Designing a minibinder against a Roseateles prephenate dehydratase

How can one small protein cover oily side chains, satisfy backbone hydrogen bonds and accommodate charges, all on the same patch? That was the problem posed by this site on prephenate dehydratase from an unclassified Roseateles, where a helix lay beside strands and loops of mixed polarity. All the structures and binding effects here came from computation, and none was tested by experiment.

The target sequence, possibly one domain of the enzyme: MSRSTSAPWARALAGRCIAHAESWEGGSVLSRHLGTQAQRQVCGSLDAVHAAVAQGDCAMGLLPLESSQEGMVNRSHDLLFAGGVKVVGELMHETTDGASTPTFVRYGLIAPTHHPSDGRDDRVMVAVVLPQRTGSLLDLLMPLAHRDIGIGHWCSRPARVEGWHYRFHFTLCALADSEDVQQALRDAASHCSELRLLGRFRAAWSR

The 75-residue starting binder: SEQKGVIRVLGKFQLEIILQVTKLDDGSYRIRATSKSGTRARFDVSESGVEVTPLNADELDDDLQDFLDDLEAIV

Modelled complex:
Amino acid sequence: MSRSTSAPWARALAGRCIAHAESWEGGSVLSRHLGTQAQRQVCGSLDAVHAAVAQGDCAMGLLPLESSQEGMVNRSHDLLFAGGVKVVGELMHETTDGASTPTFVRYGLIAPTHHPSDGRDDRVMVAVVLPQRTGSLLDLLMPLAHRDIGIGHWCSRPARVEGWHYRFHFTLCALADSEDVQQALRDAASHCSELRLLGRFRAAWSR
Amino acid sequence: SEQKGVIRVLGKFQLEIILQVTKLDDGSYRIRATSKSGTRARFDVSESGVEVTPLNADELDDDLQDFLDDLEAIV
Repeated sequence: MSRSTSAPWARALAGRCIAHAESWEGGSVLSRHLGTQAQRQVCGSLDAVHAAVAQGDCAMGLLPLESSQEGMVNRSHDLLFAGGVKVVGELMHETTDGASTPTFVRYGLIAPTHHPSDGRDDRVMVAVVLPQRTGSLLDLLMPLAHRDIGIGHWCSRPARVEGWHYRFHFTLCALADSEDVQQALRDAASHCSELRLLGRFRAAWSR
Repeated sequence: SEQKGVIRVLGKFQLEIILQVTKLDDGSYRIRATSKSGTRARFDVSESGVEVTPLNADELDDDLQDFLDDLEAIV
């Protein structure tokens, strides 16, 4: 569930649309978390959700990031890395599909740009591209460790565009505006072939 | 000299792994990892690969195994 705060963007979407994929029960997520005030665009694929937001056809979109059944949703993370959108929110949704065990899905809300900061974003989502070299991941993590910055929602993917590289997506569990986080990301970037900021947002789930 | 740090890694759906990372003078790494279940292991990372020493159980739990798999993919 969200951090018990209402979804403040629902009224900002009046007269505009939010894209979601038919196959991920986005309609149920939107009804529960945003109510009936936003128009909806049902898409046939995650790619279409991304395109609708990146091209400005919809103000926001809903991408599944992780499911208790499937783990990390690789296509959503590939689309985030491709660019054109940023993660501006996170939602957790429980669904029951006739199975004896409910499915939990963590969704990212995406928009064309970062939302204005109000000092309450406690997650920073990043992707890094690392060369295949002993210790490259650990070199990246040391600046975070020195500052006691936690990470979560880790996923790894091979990236073989120009040889053997690895791409990692993870989320810093820290205030996005803090100087410690900004300095840690600058230091971490010196150990990466590339570091991209995918989003900053408030966590859906808290202790 | 050695460089040390502690990383808290929140796994899937708020699982927590604590990593005590030490970078040794030869550029290799030693990681003492503790999962939320309390399972502990040591990973020694060098150019020859990753060496695993379980510390308080015969086998890694799923969270430490997942971390090991990611660590091995890049070293």

Each candidate carried one or more swaps in the binder and was compared with the parent sequence, meaning the best design up to that point.

Candidate 1. We began with Q14R and Y29H. The binder's loop residue Gln14 had rested against target Trp205, while Tyr29, on its third strand, touched target Gly135 and Leu138 and hydrogen-bonded to Asp139. With these swaps, the complex was predicted to form about as readily, so the parent stayed. Arg14 found no lasting partner. His29 lost the bond to the backbone of Asp139 but kept the other contacts, suggesting that a smaller polar ring could do much the same job.

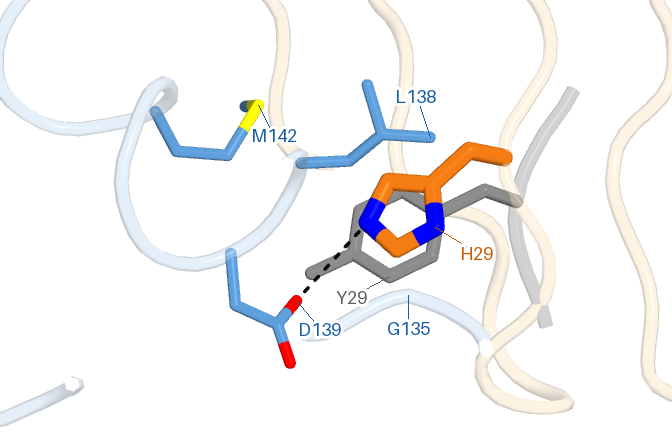
Y29H beside target Gly135, Leu138, Asp139 and Met142, with the old side chain in gray, the new one in orange and the target in blue. Each close-up shows one of several predicted models, with close polar atoms joined by dashes; the text goes by what most predictions agree on, which may be fewer bonds.

Candidate 2. Q14E put an acid in place of the glutamine that leaned on target Trp205. The predicted affinity roughly equaled that of the parent sequence, and the swap was not kept. Glu14 made no persistent contact, so the touch on the tryptophan had apparently been worth little.

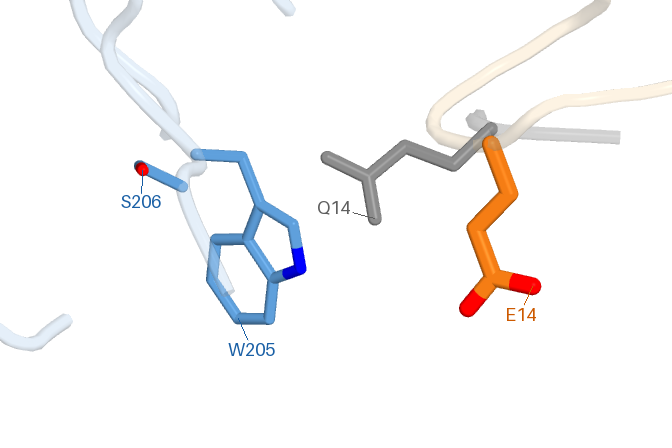
Q14E with target Trp205 and Ser206.

Candidate 3. Next we looked at I31L, on the binder's third strand, where isoleucine lay against target Leu138. The prediction was essentially no change in binding, and Ile31 remained. Leucine met the same residue, and the two isomers presumably covered it about equally well.

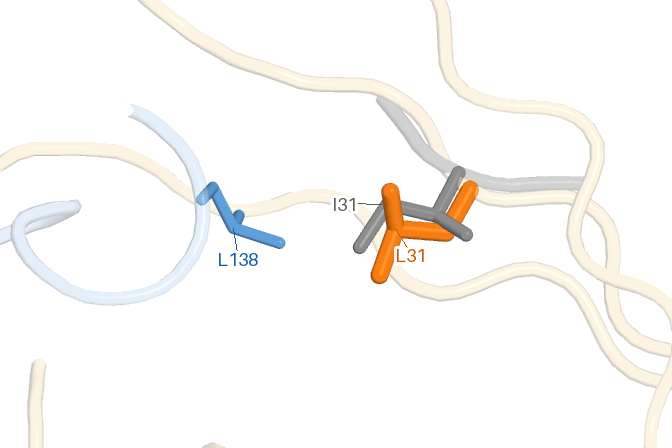
I31L next to target Leu138.

Candidate 4. I7L and K12M came together. Ile7, on the binder's first strand, had nestled against target Leu141, Ala145 and Ile151, while Lys12, in the following loop, touched only target Glu66. Through these swaps the predicted affinity rose, giving a new parent sequence. Leu7 also reached target Leu144, and Met12 spread across target Glu66, Ser68, Met92, Phe104, Val105 and Arg106, although the binder's Phe13 and Tyr29 gave up some packing. Both new side chains plausibly buried more nonpolar surface, but their contributions could not be separated.

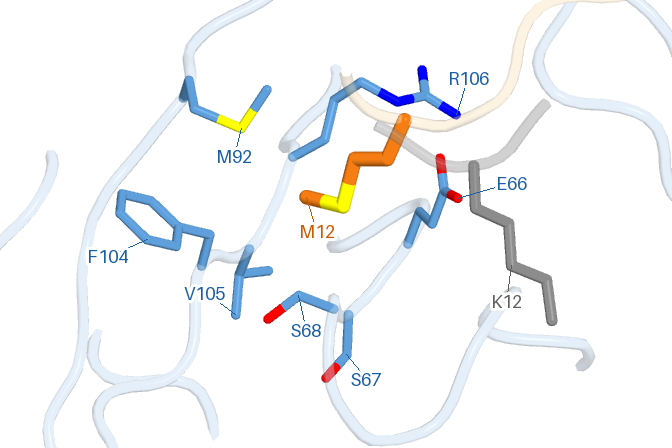
K12M among target Glu66, Ser67, Ser68, Met92, Phe104, Val105 and Arg106.

Candidate 5. Q14E returned, this time in a parent whose Gln14 had no lasting target contact. With the swap, the complex was expected to form more readily, and Glu14 was carried forward. It only grazed target Arg207. A loose attraction between opposite charges may have helped, but so faint a contact hardly explained why the same swap had been neutral before.

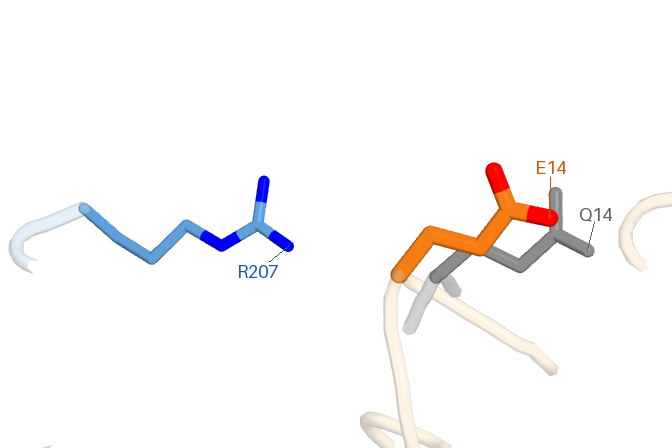
Q14E with target Arg207.

Candidate 6. Y29R replaced the binder ring that now lay over target Leu138, Asp139 and Met142 and hydrogen-bonded to the aspartate. The computed affinity trailed that of the parent sequence, so tyrosine stayed. Arg29 formed a salt bridge with Asp139 and touched Gly135 and Leu138, but it also came near the target's positive Arg133. That repulsion, or the loss of a ring that histidine had preserved, may have outweighed the new ion pair.

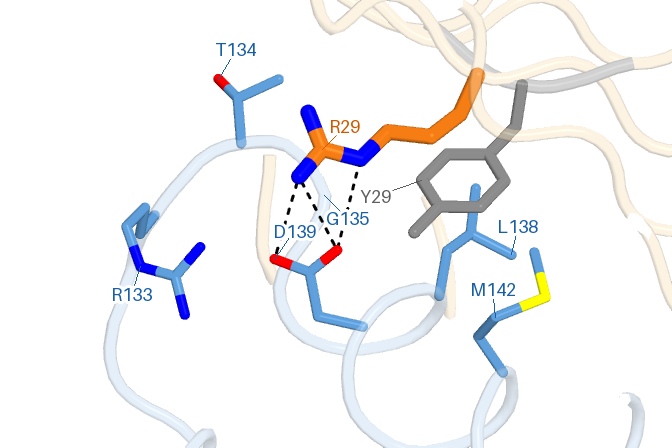
Y29R with target Arg133, Gly135, Leu138, Asp139 and Met142.

Candidate 7. We then examined Q3F, R8D and L71Q. The binder's Gln3 had brushed target Met142, Arg8 had formed a salt bridge with target Asp148 and paired backbones with Ile151, and Leu71, on the binder's helix, had covered target Leu138. Predicted binding fell sharply, and all three were dropped. The complex could not be modeled reliably, so there were no new contacts to interpret. Facing an acid with another acid and making a greasy contact polar were both plausible causes.

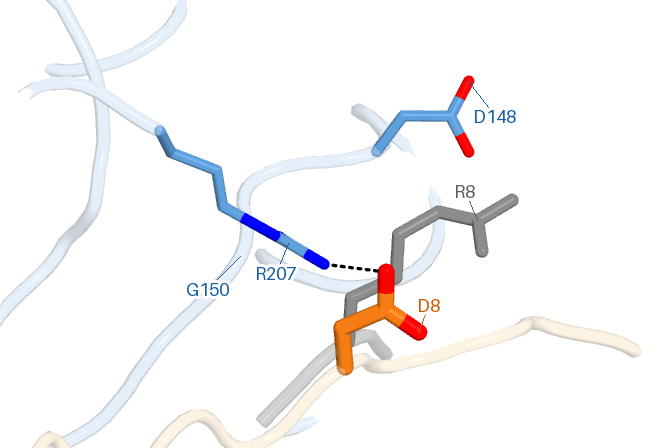
R8D with target Asp148, Gly150 and Arg207.

Candidate 8. D70R reversed a charge on the binder's helix, where aspartate had hydrogen-bonded to target Trp154 and Ser156 and lain against Trp154 and Phe168. The modeled affinity held about steady, and the parent stood. Arg70 rested on Trp154 and bonded to its backbone, while the binder's Ala73 lost its packing with target Tyr166. Either charge seemed acceptable, perhaps because both side chains could donate or accept hydrogen bonds.

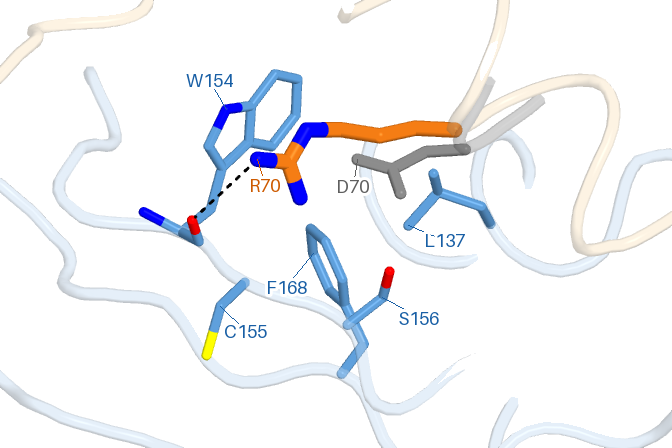
D70R with target Leu137, Trp154, Cys155, Ser156 and Phe168.

Candidate 9. M12F put a ring where the binder's methionine spanned target Glu66, Ser67, Ser68, Met92, Phe104, Val105 and Arg106. The complex was predicted to form about as readily as before, and Met12 was retained. Phe12 touched the same residues, while its neighbor Phe13 lost contact with target Met92. This patch appeared to accept either large nonpolar side chain.

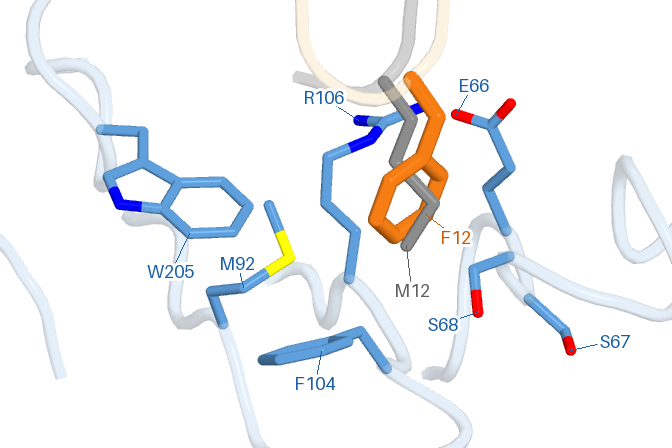
M12F with target Glu66, Ser67, Ser68, Met92, Phe104, Arg106 and Trp205.

Candidate 10. E14R, K23E and L71Y were combined. The binder's Glu14 had skimmed target Arg207, Lys23 on its second strand had formed a salt bridge with target Asp139, and Leu71 had touched target Leu138. The predicted affinity fell far short of the parent's, and the set was discarded. Arg14 had no stable partner, Glu23 sat close to the like-charged Asp139, and Tyr71 reached target Leu137 as well as Leu138. Turning an ion pair into a repulsion was the most obvious suspect, though it was never tested alone.

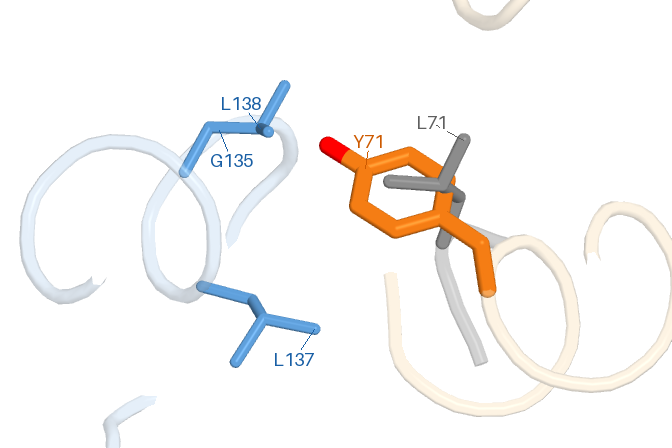
L71Y with target Gly135, Leu137 and Leu138.

Candidate 11. We turned to G11A, in the loop after the binder's first strand, where glycine made only glancing contact with target His153. The prediction was weaker binding, so Gly11 stayed. Alanine touched His153 just as lightly, leaving the contacts uninformative. The loop may have needed a backbone shape that glycine adopts most easily.

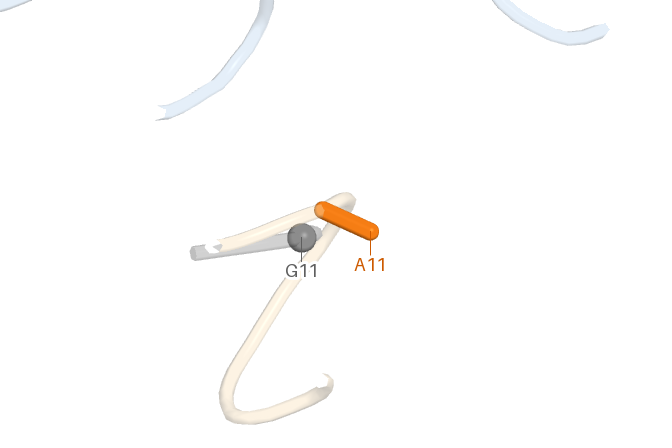
G11A, with no target residue near enough to be drawn.

Candidate 12. I31F and E47G changed the binder's isoleucine against target Leu138 and a loop glutamate that brushed target Thr134. Through this pair the predicted affinity fell, and neither was kept. Both positions retained their contacts, but elsewhere the binder's Val9 lost target Ile151, and hydrogen bonds from Leu10 to target His153 and from Asp70 to target Ser156 disappeared. A bulkier ring or a floppier loop might have disturbed how the binder sat.

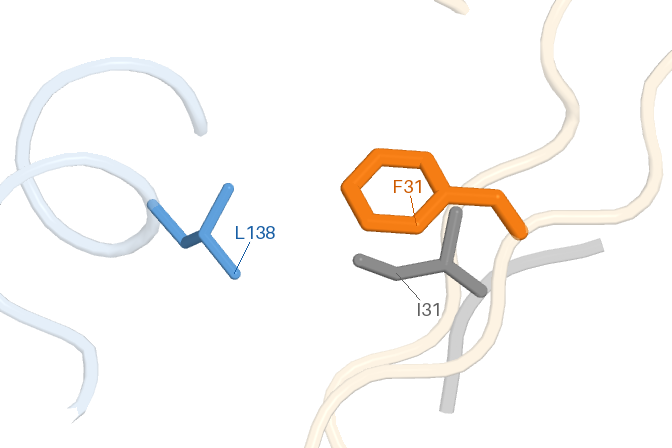
I31F next to target Leu138.

Candidate 13. V21I added one carbon to a residue on the binder's second strand that lay against target Met142. With this swap the complex was expected to form more readily, and it became the parent sequence. Ile21 met the same methionine, while the binder's Phe13 lost target Met92. No new partner explained the gain, but the larger side chain may have fitted the target helix more snugly.

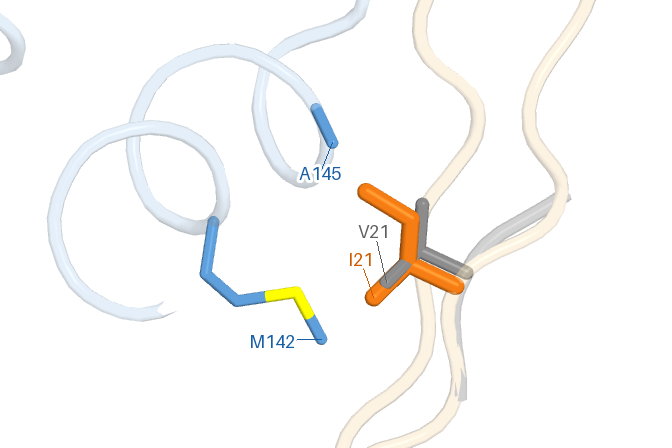
V21I with target Met142 and Ala145.

Candidate 14. V6T, D70R and I74V came as a set. The binder's Val6 had paired backbones with target Ala145, and Asp70 had hydrogen-bonded to target Trp154, Ser156 and Tyr166. Ile74, at the end of the binder's helix, had touched target Leu137 and Tyr166, its backbone bonding to Gln132. The predicted affinity exceeded the parent's, and all three were carried forward. Thr6 kept its backbone bond. Arg70 lay along target Trp154, Cys155 and Phe168, bonding to Ser156 and the Trp154 backbone. Val74 stayed on Tyr166 and paired backbones with target Arg133 and Thr134. The smaller valine may have let the helix end settle against that loop. D70R alone had been neutral in an earlier parent, and no single swap could be credited.

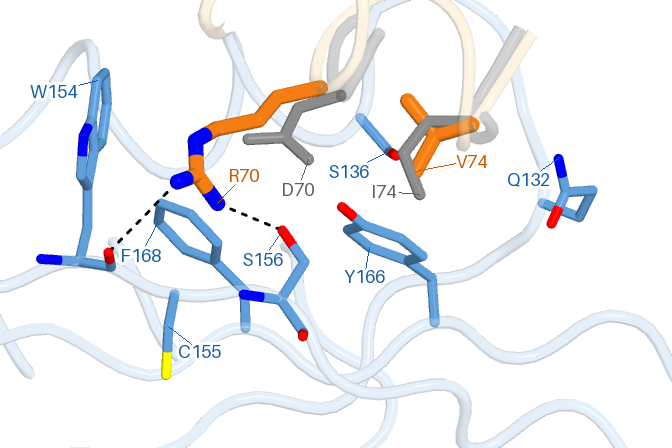
I74V and D70R with target Gln132, Ser136, Trp154, Cys155, Ser156, Tyr166 and Phe168.

Candidate 15. We looked next at L7R and A73G. The binder's Leu7 had sat among target Leu141, Leu144, Ala145 and Ile151, and Ala73 had touched target Tyr166 and bonded through its backbone to Gln132. Predicted binding was greatly reduced, and the parent stood. Neither new residue held a target contact, the binder shifted, and its first strand lost links to target Ala145, His146 and Asp148. A charge probably suited that oily hollow poorly, and glycine may also have loosened the helix.

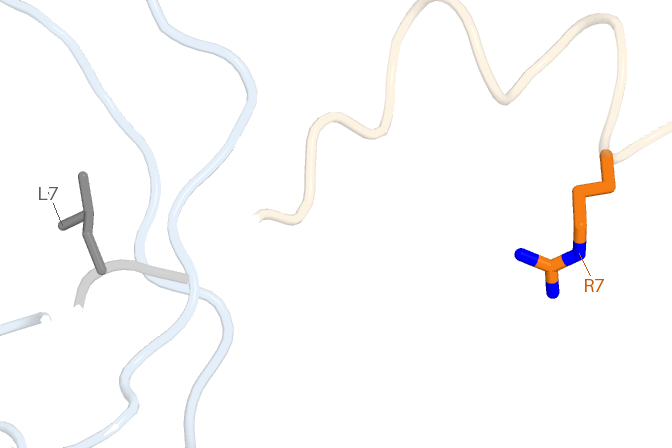
L7R, with the parent binder overlaid on the candidate's pose and no target residue near enough to be drawn.

Candidate 16. L7I and F67K changed that same leucine and a phenylalanine on the binder's helix that rested on target Trp154. With them the modeled affinity dropped steeply, and both were rejected. Ile7 no longer reached target Leu144, and Lys67 scarcely met the tryptophan. The binder's Val9 lost target Ile151 and Trp154, and Leu10 lost its backbone bond to target His153. Since isoleucine had held this interface in the starting design, losing the aromatic ring was a likely contributor, though an unproven one.

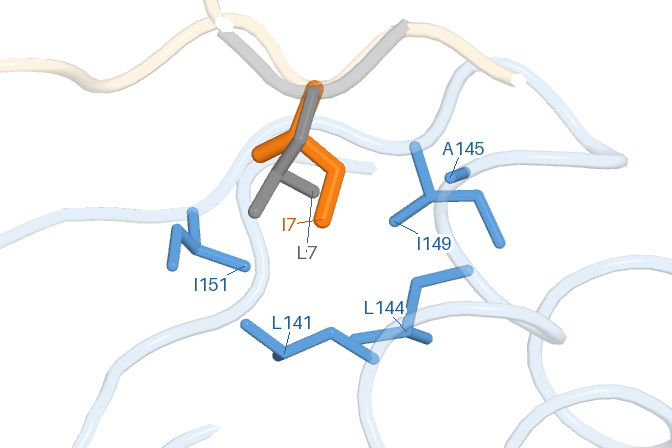
L7I among target Leu141, Leu144, Ala145, Ile149 and Ile151.

Candidate 17. G11L and R70L replaced the binder's glycine near target His153 and its arginine, which bonded to target Trp154 and Ser156. The complex was predicted to form far less readily, so the parent was kept. Leu11 only brushed His153 and Trp154. Leu70 touched target Leu137, Trp154, Ser156 and Phe168 but made no hydrogen bonds, and the binder's Met12 and Phe13 lost some packing. As with alanine, a side chain at position 11 may have strained the loop, and the missing polar bonds may have added to the cost.

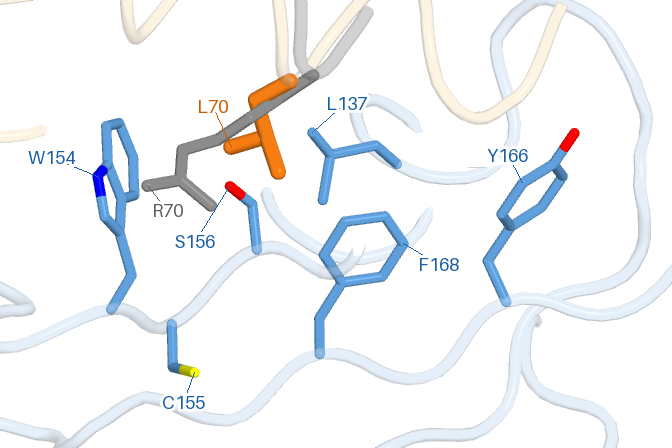
R70L with target Leu137, Trp154, Cys155, Ser156, Tyr166 and Phe168.

The best design overall was candidate 14, carrying V6T, I7L, K12M, Q14E, V21I, D70R and I74V. It was predicted to bind far better than the starting design, with a confidently modeled interface.

Its sequence: SEQKGTLRVLGMFELEIILQITKLDDGSYRIRATSKSGTRARFDVSESGVEVTPLNADELDDDLQDFLDRLEAVV

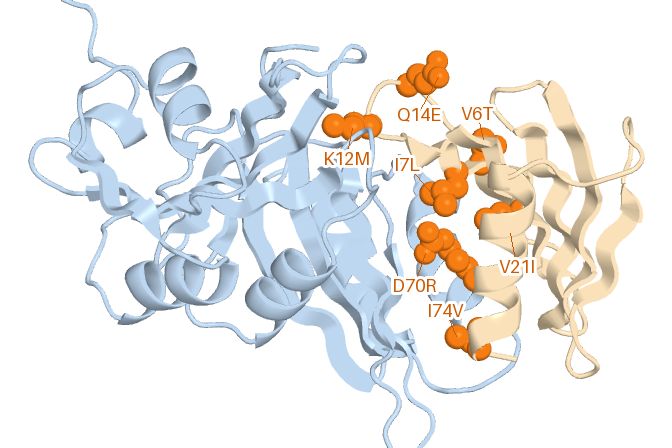
The final complex, with the target in pale blue, the binder in pale orange and the side chains that differ from the start as orange spheres.

So what did this target want? The predictions favored a first binder strand whose backbone bonded to target Ala145, His146, Ile151 and His153, with leucine at position 7 in the oily hollow and Arg8 facing target Asp148. In the following loop they favored glycine at 11, methionine or phenylalanine at 12 over target Met92 and Phe104, and, depending on context, glutamate at 14.

Along the target helix, they favored isoleucine at binder position 21 against Met142, aliphatic side chains at 31, 45 and 71 around Leu138, and Lys23 with a polar ring at 29 for Asp139. On the binder's own helix, the preferred arrangement had Phe67 on target Trp154, a hydrogen-bonding residue at 70, and small Ala73 and Val74 by target Tyr166.

The predictions argued against arginine at binder position 29 and a side chain at 11. Less directly, because those swaps came in groups, they also disfavored a charge at 7, acids at 8 or 23, and giving up the ring at 67.